Design notes: a nanobody against a GS catalytic domain-containing protein

The target is a GS catalytic domain-containing protein, and the sequence used here may be only one domain of it. The site combines helical segments with an edge of strand. The helices offer mostly greasy side chains, among them the target's Val5, Ile9, Val76, Ile77, Leu80 and Leu81, while the strand runs through Ile62 to Phe64. Charge is found around this surface too, in the target's Arg28, Arg61 and Glu74. Every structure and every binding effect described here was computed, not measured, and whether any of these designs binds in reality is unknown.

Target sequence: MMESVVASILELTNQSLYMLTAVNDFDRFVPHFMAPVNISWGGNNRTTLLRIPNSPKANKRIEFRLPSSNAAPELVIIFLLTATLEGLKIKKAYKKIYGSAYDKQYGLTPLLANLIEAKKCFRFIEIIANYTS

The binder is a nanobody of 120 residues, numbered sequentially along the chain rather than by an antibody scheme. In the starting design, CDR2 did much of the work. The binder's Ile52, Leu56 and Leu58 lay against the helices, and the backbones of its Val55 and Leu57 hydrogen-bonded to the target's strand. CDR1 contributed Pro33, and CDR3 contributed Met98, Leu106 and Asn108. In the framework, the binder's Asp61 formed a salt bridge with the target's Arg28.

Starting design, the first baseline: QVKLQQSGGGLVQPGGSLRLSCAASESISGPSPMGWYRQAPGNQRELVATIINGVLLLYADSVKGRFTISRDNAKNTVYLQMNNLEPGDTAVYYCNLMILDPDGRLLNYWGQGTQVTVSS

Predicted structure:
């Protein structure tokens, strides 16, 4: 379950970014000071989009780290809920990042750079339609 | 009808800690988001923290590292541990539960609110 939820969030973030962000949030997708810049996950790693601190299995948690101070929180929550439900269908495994996710050696997919790209790639509404029909 | 009963809150000095609790009157399905919002006078209600599907955590940027949300599924209760409180944390805190109904509507349930005041 946790691995499929991670994969679902990572697969769906860029195509949902238009609903997850406000205009000024893209300025925060920069390296340094614990800002995620790419589609990545790690343990107690403050450079990745998803952070899964080490803990006993009963207390395992996934922190979604996208900066979203001006976004509508309900839309972010709906995205995360939907990604949880879609996780049962996604079989792709994503490599755990142990070092800095800013290191280009990992070949990680960047988060989309601006609102124009986010709008072009926005396909999340098609996924929601499956749950409302 | 689900009811959310809040407890905790109060007056605390800067740097202090409080723990908020919110119990649901009924068993809550695992995916349902449950968490905390806050509203200071003159401001819009803002997200503080939520836990989704018992495993996904979302925090407001302003509280990361200081607040911790947790959920006890057996008690249908969510907790907010608030450490290193600042005057900017002063607000009424509301528990929130979101349920997706069979018609596809997202229903919001709110607790009664509890005042948190951080003042010297």
């Amino acid at each position: 379950m946790m691995e499929s939820v991670v994969a679902s969030i990572l697969e769906l973030t860029n195509q949902s970014l238009y609903m997850l962000t406000a205009v000024n949030d893209f300025d925060r997708f920069v390296p340094h000071f614990m800002a995620p810049v790419n589609i990545s996950w790690g343990g107690n790693n403050r450079t990745t989009l998803l952070r899964i601190p080490n803990s006993p299995k009963a207390n395992k948690r996934i922190e979604f780290r996208l900066p979203s101070s001006n976004a509508a929180p309900e839309l972010v929550i709906i995205f995360l809920l939907t990604a949880t439900l879609e996780g049962l269908k996604i079989k792709k495994a994503y490599k755990k990042i142990y070092g800095s996710a800013y290191d280009k050696q990992y070949g990680l997919t960047p988060l989309l750079a601006n609102l124009i790209e986010a709008k072009k790639c926005f396909r999340f509404i098609e996924i929601i339609a499956n749950y409302t029909s | 009808q689900v009811k959310l009963q809040q407890s905790g809150g109060g007056l605390v000095q800067p740097g202090g800690s409080l723990r908020l609790s919110c119990a649901a009157s009924e068993s809550i399905s695992g995916p349902s988001p449950m968490g905390w919002y806050r509203q200071a006078p003159g401001n819009q209600r803002e997200l503080v923290a939520t836990i989704i599907n018992g495993v996904l955590l979302l925090y407001a940027d302003s509280v990361k590292g200081r607040f911790t949300i947790s959920r006890d599924n057996a008690k249908n209760t969510v907790y907010l541990q608030m450490n290193n409180l600042e005057p900017g944390d002063t607000a009424v805190y509301y528990c929130n539960l979101m349920i997706l109904d069979p018609d596809g509507r997202l229903l919001n349930y709110w607790g009664q609110g509890t005042q948190v005041t951080v003042s010297s």

The first design carried Ile52Val/Val55Met/Leu56Ile, all in CDR2. In the baseline, Ile52 sat against the target's Ile77, Leu80 and Leu81; Val55 made a backbone hydrogen bond with Ile62; and Leu56 touched Val5, Ile9, Ile62 and Leu80. Predicted affinity rose, and this triple mutant became the baseline. Val52 kept all three of the old contacts, and Ile56 kept all but Ile62. Met55 held the backbone bond and added side-chain contact with Val5 and Ile62. That extra greasy contact may be the reason, but the three mutations were made together and their shares cannot be separated.

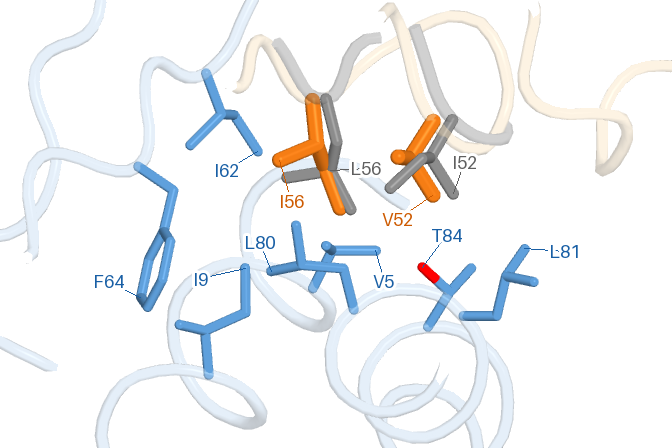
Ile52Val and Leu56Ile in close-up, with the old side chains in gray, the new ones in orange and the target's Val5, Ile9, Ile62, Phe64, Leu80, Leu81 and Thr84 in blue. Dashes in these pictures mark polar contacts in a single prediction; some don't hold up in repeat predictions, and the text doesn't count them.

Next came Gly54Asn, at a CDR2 residue whose backbone hydrogen-bonded to the target's Arg61. Predicted binding was unchanged, and the baseline stayed as it was. Asn54 made the same backbone bond, and its side chain found no contact of its own, which probably explains the flat result. Elsewhere, the binder's Pro31 picked up contact with Leu81.

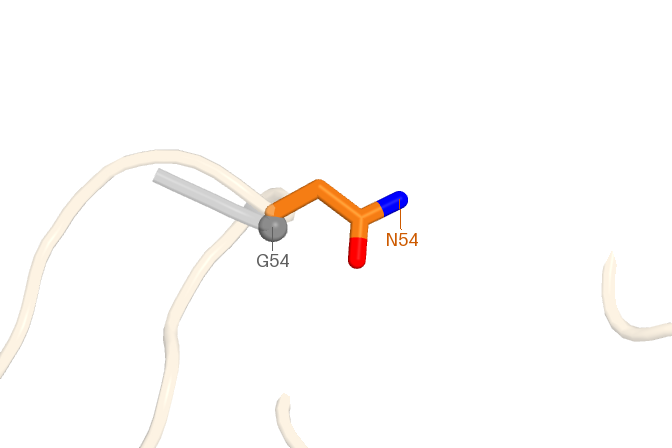
Close-up of Gly54Asn, where no target residue is close enough to be drawn.

Met55Arg tested the position that had just gained a longer side chain. Met55 rested on the target's Val5 and Ile62 and kept its backbone bond to Ile62. The mutation was predicted to be severely damaging, and it was not carried forward. The model could not place this variant with confidence, so there are no new contacts to read. A likely reason is that arginine's charge is poorly suited to the greasy surface methionine had covered.

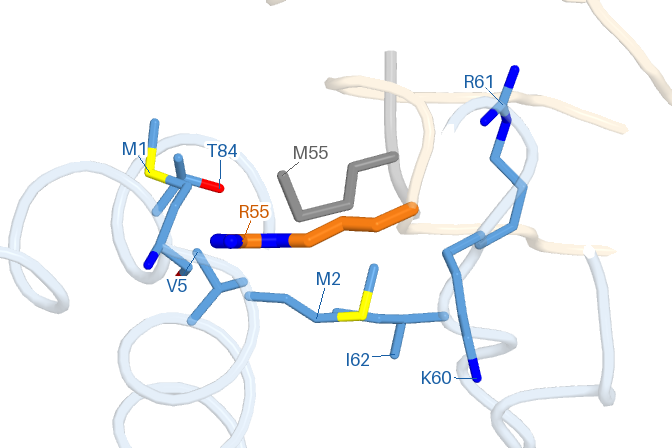
Close-up of Met55Arg, laid onto the earlier design's pose, with the target's Met1, Met2, Val5, Lys60, Arg61, Ile62 and Thr84 drawn.

In CDR1, Pro33Ala replaced a proline that lay against the target's Ile77 and Leu81. Predicted binding was improved, and Ala33 joined the baseline. This happened although Ala33 itself made only marginal contact with those two residues. The binder's Leu100, in CDR3, now reached Leu81, which may offset part of the loss, but the contacts do not fully explain the gain.

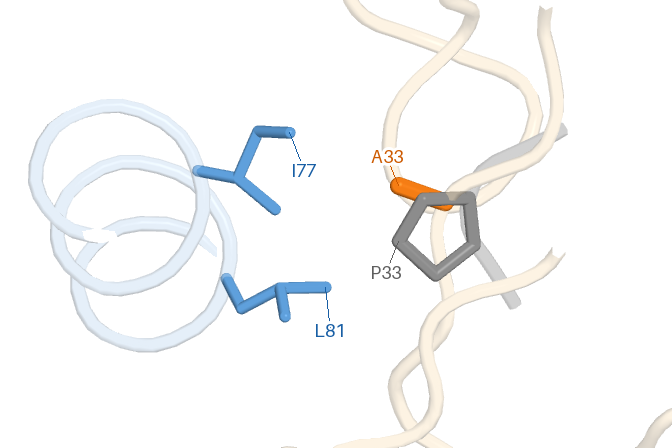
Close-up of Pro33Ala, with the target's Ile77 and Leu81 drawn.

Ile56Arg changed the CDR2 residue that sat among the target's Val5, Ile9 and Leu80. Predicted affinity fell steeply, and the baseline was kept. Again the model gave no pose firm enough to interpret. As at position 55, a plausible cause is the burden of placing a charged side chain against purely greasy neighbors.

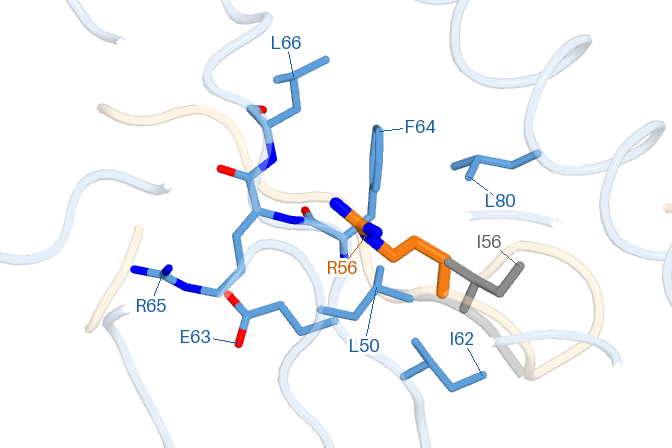
Close-up of Ile56Arg, laid onto the earlier design's pose, with the target's Leu50, Ile62, Glu63, Phe64, Arg65, Leu66 and Leu80 drawn.

The work then moved to Leu57, which sits beside the target's strand. Its side chain touched Arg61 and Glu63, and its backbone hydrogen-bonded with Ile62 and Phe64. The first mutation there was Leu57Pro. It was predicted to be tolerated, with no real change in affinity, so the baseline stood. Pro57 kept only the contact with Arg61, and both backbone bonds disappeared. Several neighboring contacts shifted as well: Tyr37, Gly54 and Met55 each lost one, while Pro31, Leu58 and Met98 each gained one. Those gains may have balanced the losses.

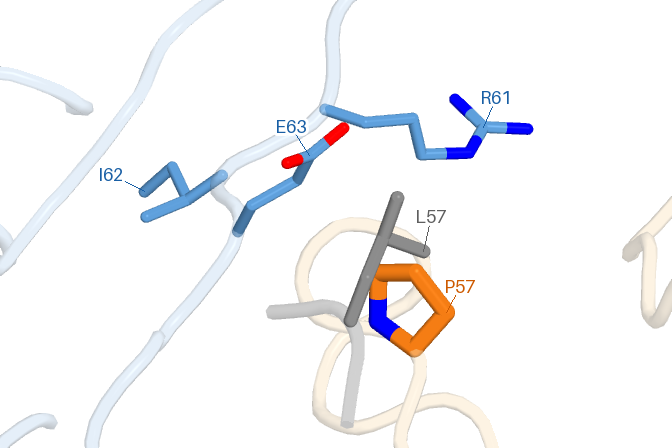
Close-up of Leu57Pro, with the target's Arg61, Ile62 and Glu63 drawn.

Leu57Gln replaced the same leucine, with the same starting contacts, by a polar but uncharged side chain. Predicted binding was again unchanged, and the mutation was not adopted. Gln57 reproduced every contact leucine had made, including both backbone bonds. This suggests that the position does not depend on a greasy side chain.

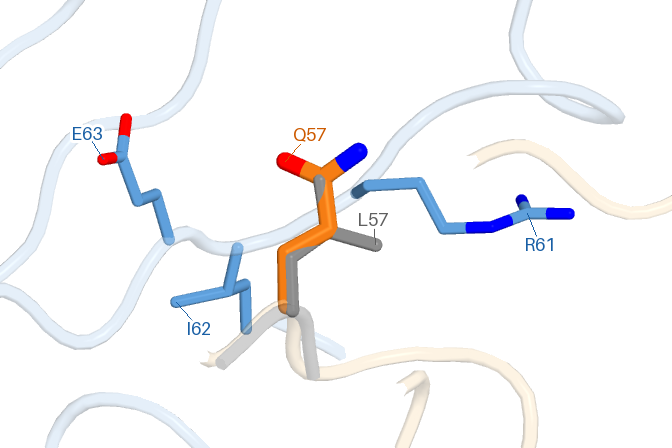
Close-up of Leu57Gln, with the target's Arg61, Ile62 and Glu63 drawn.

Leu57His put an aromatic, polar ring in that place. It made no clear difference to predicted affinity, and the baseline remained. His57 preserved both backbone bonds and the contact with Arg61 but lost the one with Glu63. The backbone bond from the binder's Gly54 to Arg61 was also missing. Neither loss appears to have carried much weight.

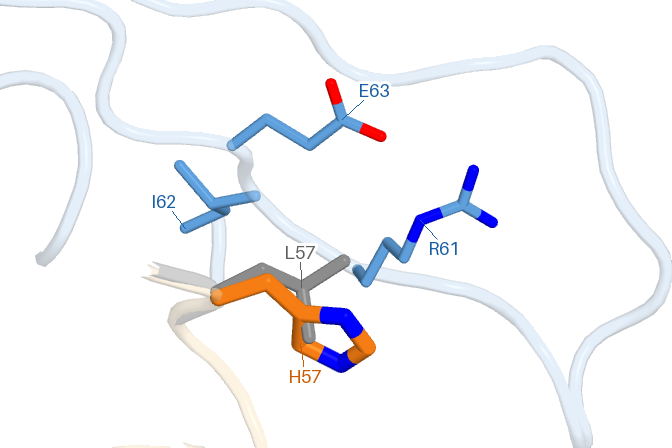
Close-up of Leu57His, with the target's Arg61, Ile62 and Glu63 drawn.

Gly54Ala returned to the glycine whose backbone bonded to Arg61. Predicted binding held level, and the baseline did not change. Ala54 came only marginally near Arg61, and the backbone bond was gone. That bond therefore seems to contribute little to the prediction.

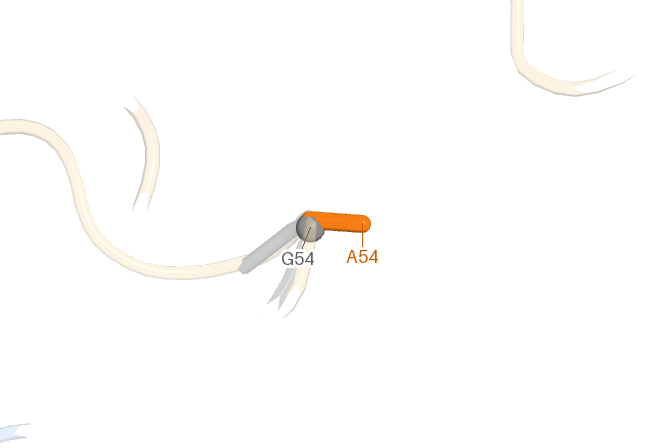
Close-up of Gly54Ala, where no target residue is close enough to be drawn.

Leu57Lys again replaced the leucine that touched Arg61 and Glu63 and bonded through its backbone to Ile62 and Phe64. This mutation was expected to hurt binding badly, and it was dropped. Lys57 still touched Arg61 and kept the bond to Ile62, but it lost Glu63 and the bond to Phe64. Those losses are a weak explanation, since proline gave up both backbone bonds at no predicted cost. The more likely problem is lysine's positive charge beside the target's positive Arg61.

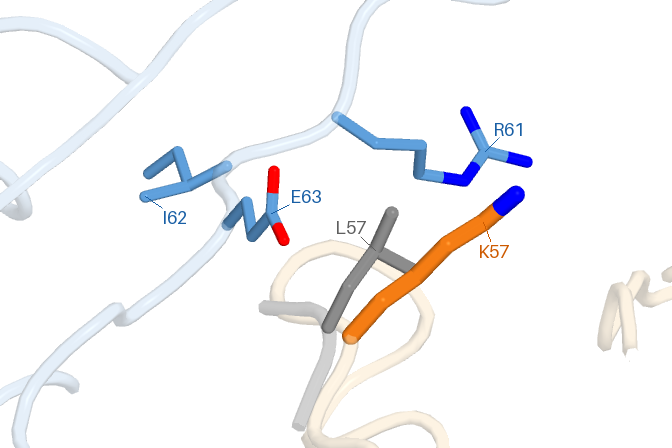
Close-up of Leu57Lys, with the target's Arg61, Ile62 and Glu63 drawn.

Val52Glu altered the CDR2 valine that, in the current baseline, lay against the target's Leu80 and Leu81. Predicted affinity fell, though less drastically than with the arginines, and Val52 was retained. Glu52 kept Leu81, lost Leu80 and gained a hydrogen bond to Thr84. Nearby, Met55 reached Met2 while Ile56 let go of Ile9. The new bond probably did not repay the cost of setting a negative charge against leucines.

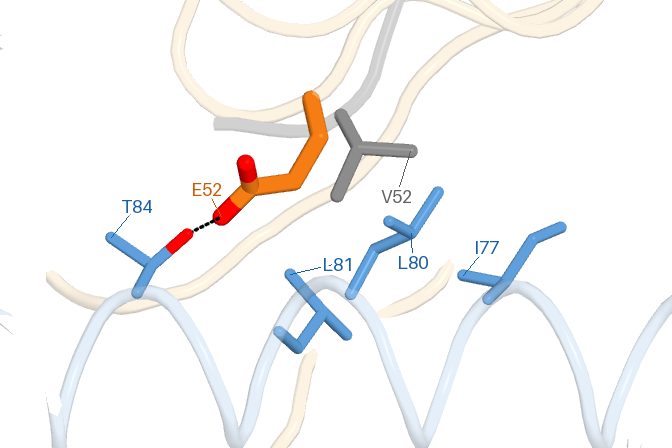
Close-up of Val52Glu, with the target's Ile77, Leu80, Leu81 and Thr84 drawn.

Tyr59Ala cut back a large aromatic residue at the end of CDR2 that made only a marginal approach to the target's Glu63. The mutation was predicted to be tolerated, leaving affinity where it was and the baseline intact. Ala59 had no lasting contact with the target, and two neighboring contacts with Arg61, from Gly54 and Leu57, were lost. The tyrosine had little contact to lose, which fits the result.

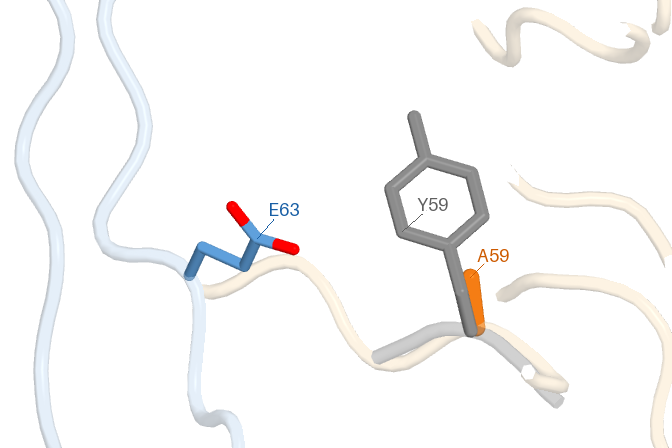
Close-up of Tyr59Ala, with the target's Glu63 drawn.

Asn53Ser shortened a CDR2 side chain that both touched and hydrogen-bonded to the target's Thr84. The change was predicted to be advantageous, and Ser53 entered the baseline. Serine still rested on Thr84, but the hydrogen bond was absent from this model. Val52 regained Ile77, and Met55 reached Met2. These added greasy contacts may account for the improvement, though the evidence is thin.

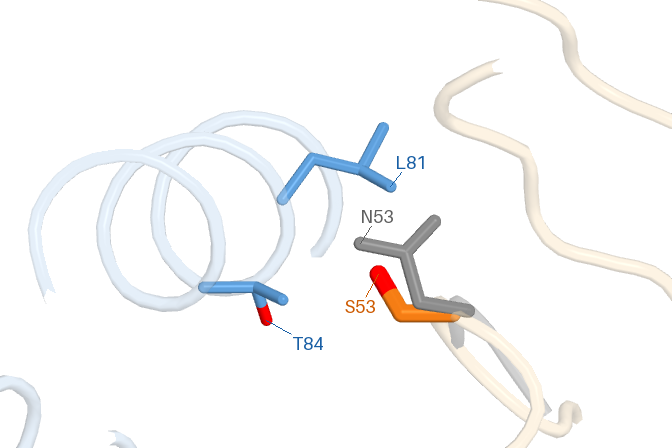
Close-up of Asn53Ser, with the target's Leu81 and Thr84 drawn.

Gly104Phe placed a large aromatic side chain in CDR3, where glycine had made only a backbone hydrogen bond with the target's Tyr131. Predicted affinity rose, and Phe104 was carried forward. The backbone bond was lost, but the ring now lay against Thr82, Leu85, Ile128, Tyr131 and Thr132. Val52 lost its contact with Ile77 again. The broad new contact made by a greasy ring is the likely source of the gain.

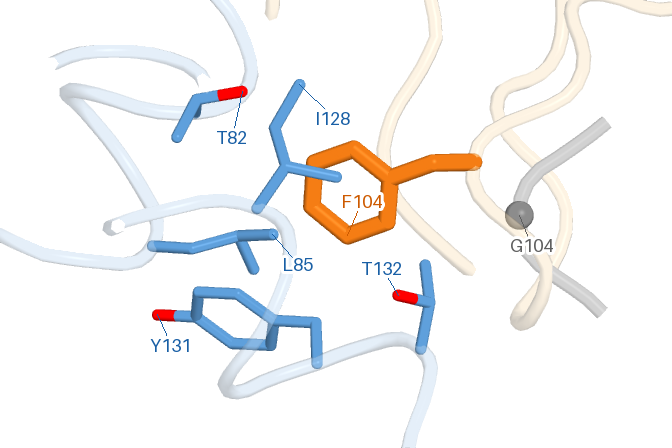
Close-up of Gly104Phe, with the target's Thr82, Leu85, Ile128, Tyr131 and Thr132 drawn.

Gly54Asp went back to the CDR2 glycine, which by now made only slight contact with the target's Arg61. Predicted binding was unchanged, and Gly54 stayed. Asp54 formed both a backbone hydrogen bond and a salt bridge with Arg61, the pairing its negative charge would suggest. The contacts do not show why this brought no benefit; a salt bridge exposed to water often adds little.

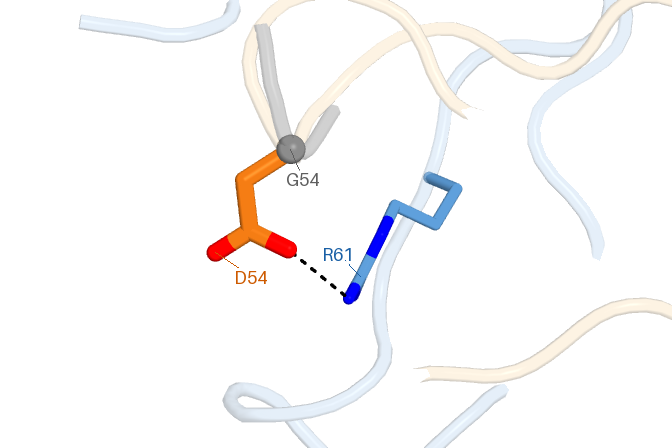
Close-up of Gly54Asp, with the target's Arg61 drawn.

The best design overall was therefore the one with Phe104. It differs from the start by Pro33Ala, Ile52Val, Asn53Ser, Val55Met, Leu56Ile and Gly104Phe, and its predicted affinity is far better than that of the starting design. The model places its interface with confidence, and there Ser53 does hydrogen-bond to Thr84.

Final design: QVKLQQSGGGLVQPGGSLRLSCAASESISGPSAMGWYRQAPGNQRELVATIVSGMILLYADSVKGRFTISRDNAKNTVYLQMNNLEPGDTAVYYCNLMILDPDFRLLNYWGQGTQVTVSS

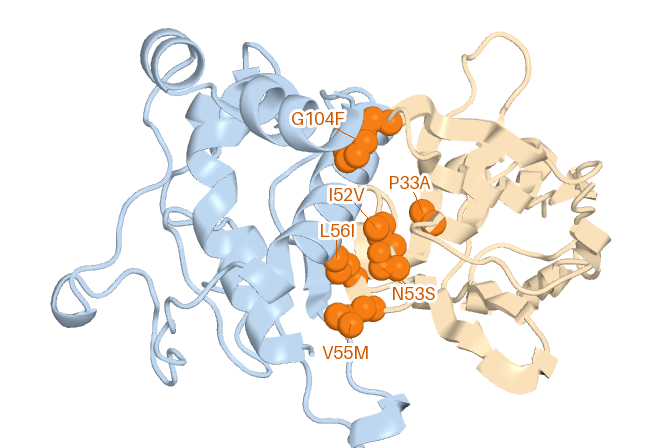
The whole final complex, with the target in pale blue, the binder in pale orange and the side chains that differ from the start shown as orange spheres.

For the next round, the predictions favor keeping the center of CDR2 greasy. Positions 52, 55 and 56 face the target's Val5, Ile9, Ile62, Leu80 and Leu81, and valine, methionine and isoleucine served well there as a set, although their separate merits are unknown. Charge is what to avoid: arginine at 55 or 56 was predicted to be severely damaging, and glutamate at 52 clearly harmful. Position 57 accepted leucine, proline, glutamine or histidine, but not lysine, so a positive charge near the target's Arg61 looks unwise. Position 54 was indifferent to asparagine, alanine and aspartate, and Tyr59 could be trimmed to alanine without predicted loss, so neither is a promising place to seek affinity. Small side chains were favored at 33 and 53, for reasons the contacts only partly show. In CDR3, a large aromatic residue at 104 was favored for covering the patch around the target's Leu85, Ile128 and Tyr131, though phenylalanine was the only replacement tried. The binder's Met98 and Leu106, which lie against the target's helix, and Asp61, which pairs with Arg28, also belong to the modelled interface. They were never varied, so their importance is suggested by their contacts alone.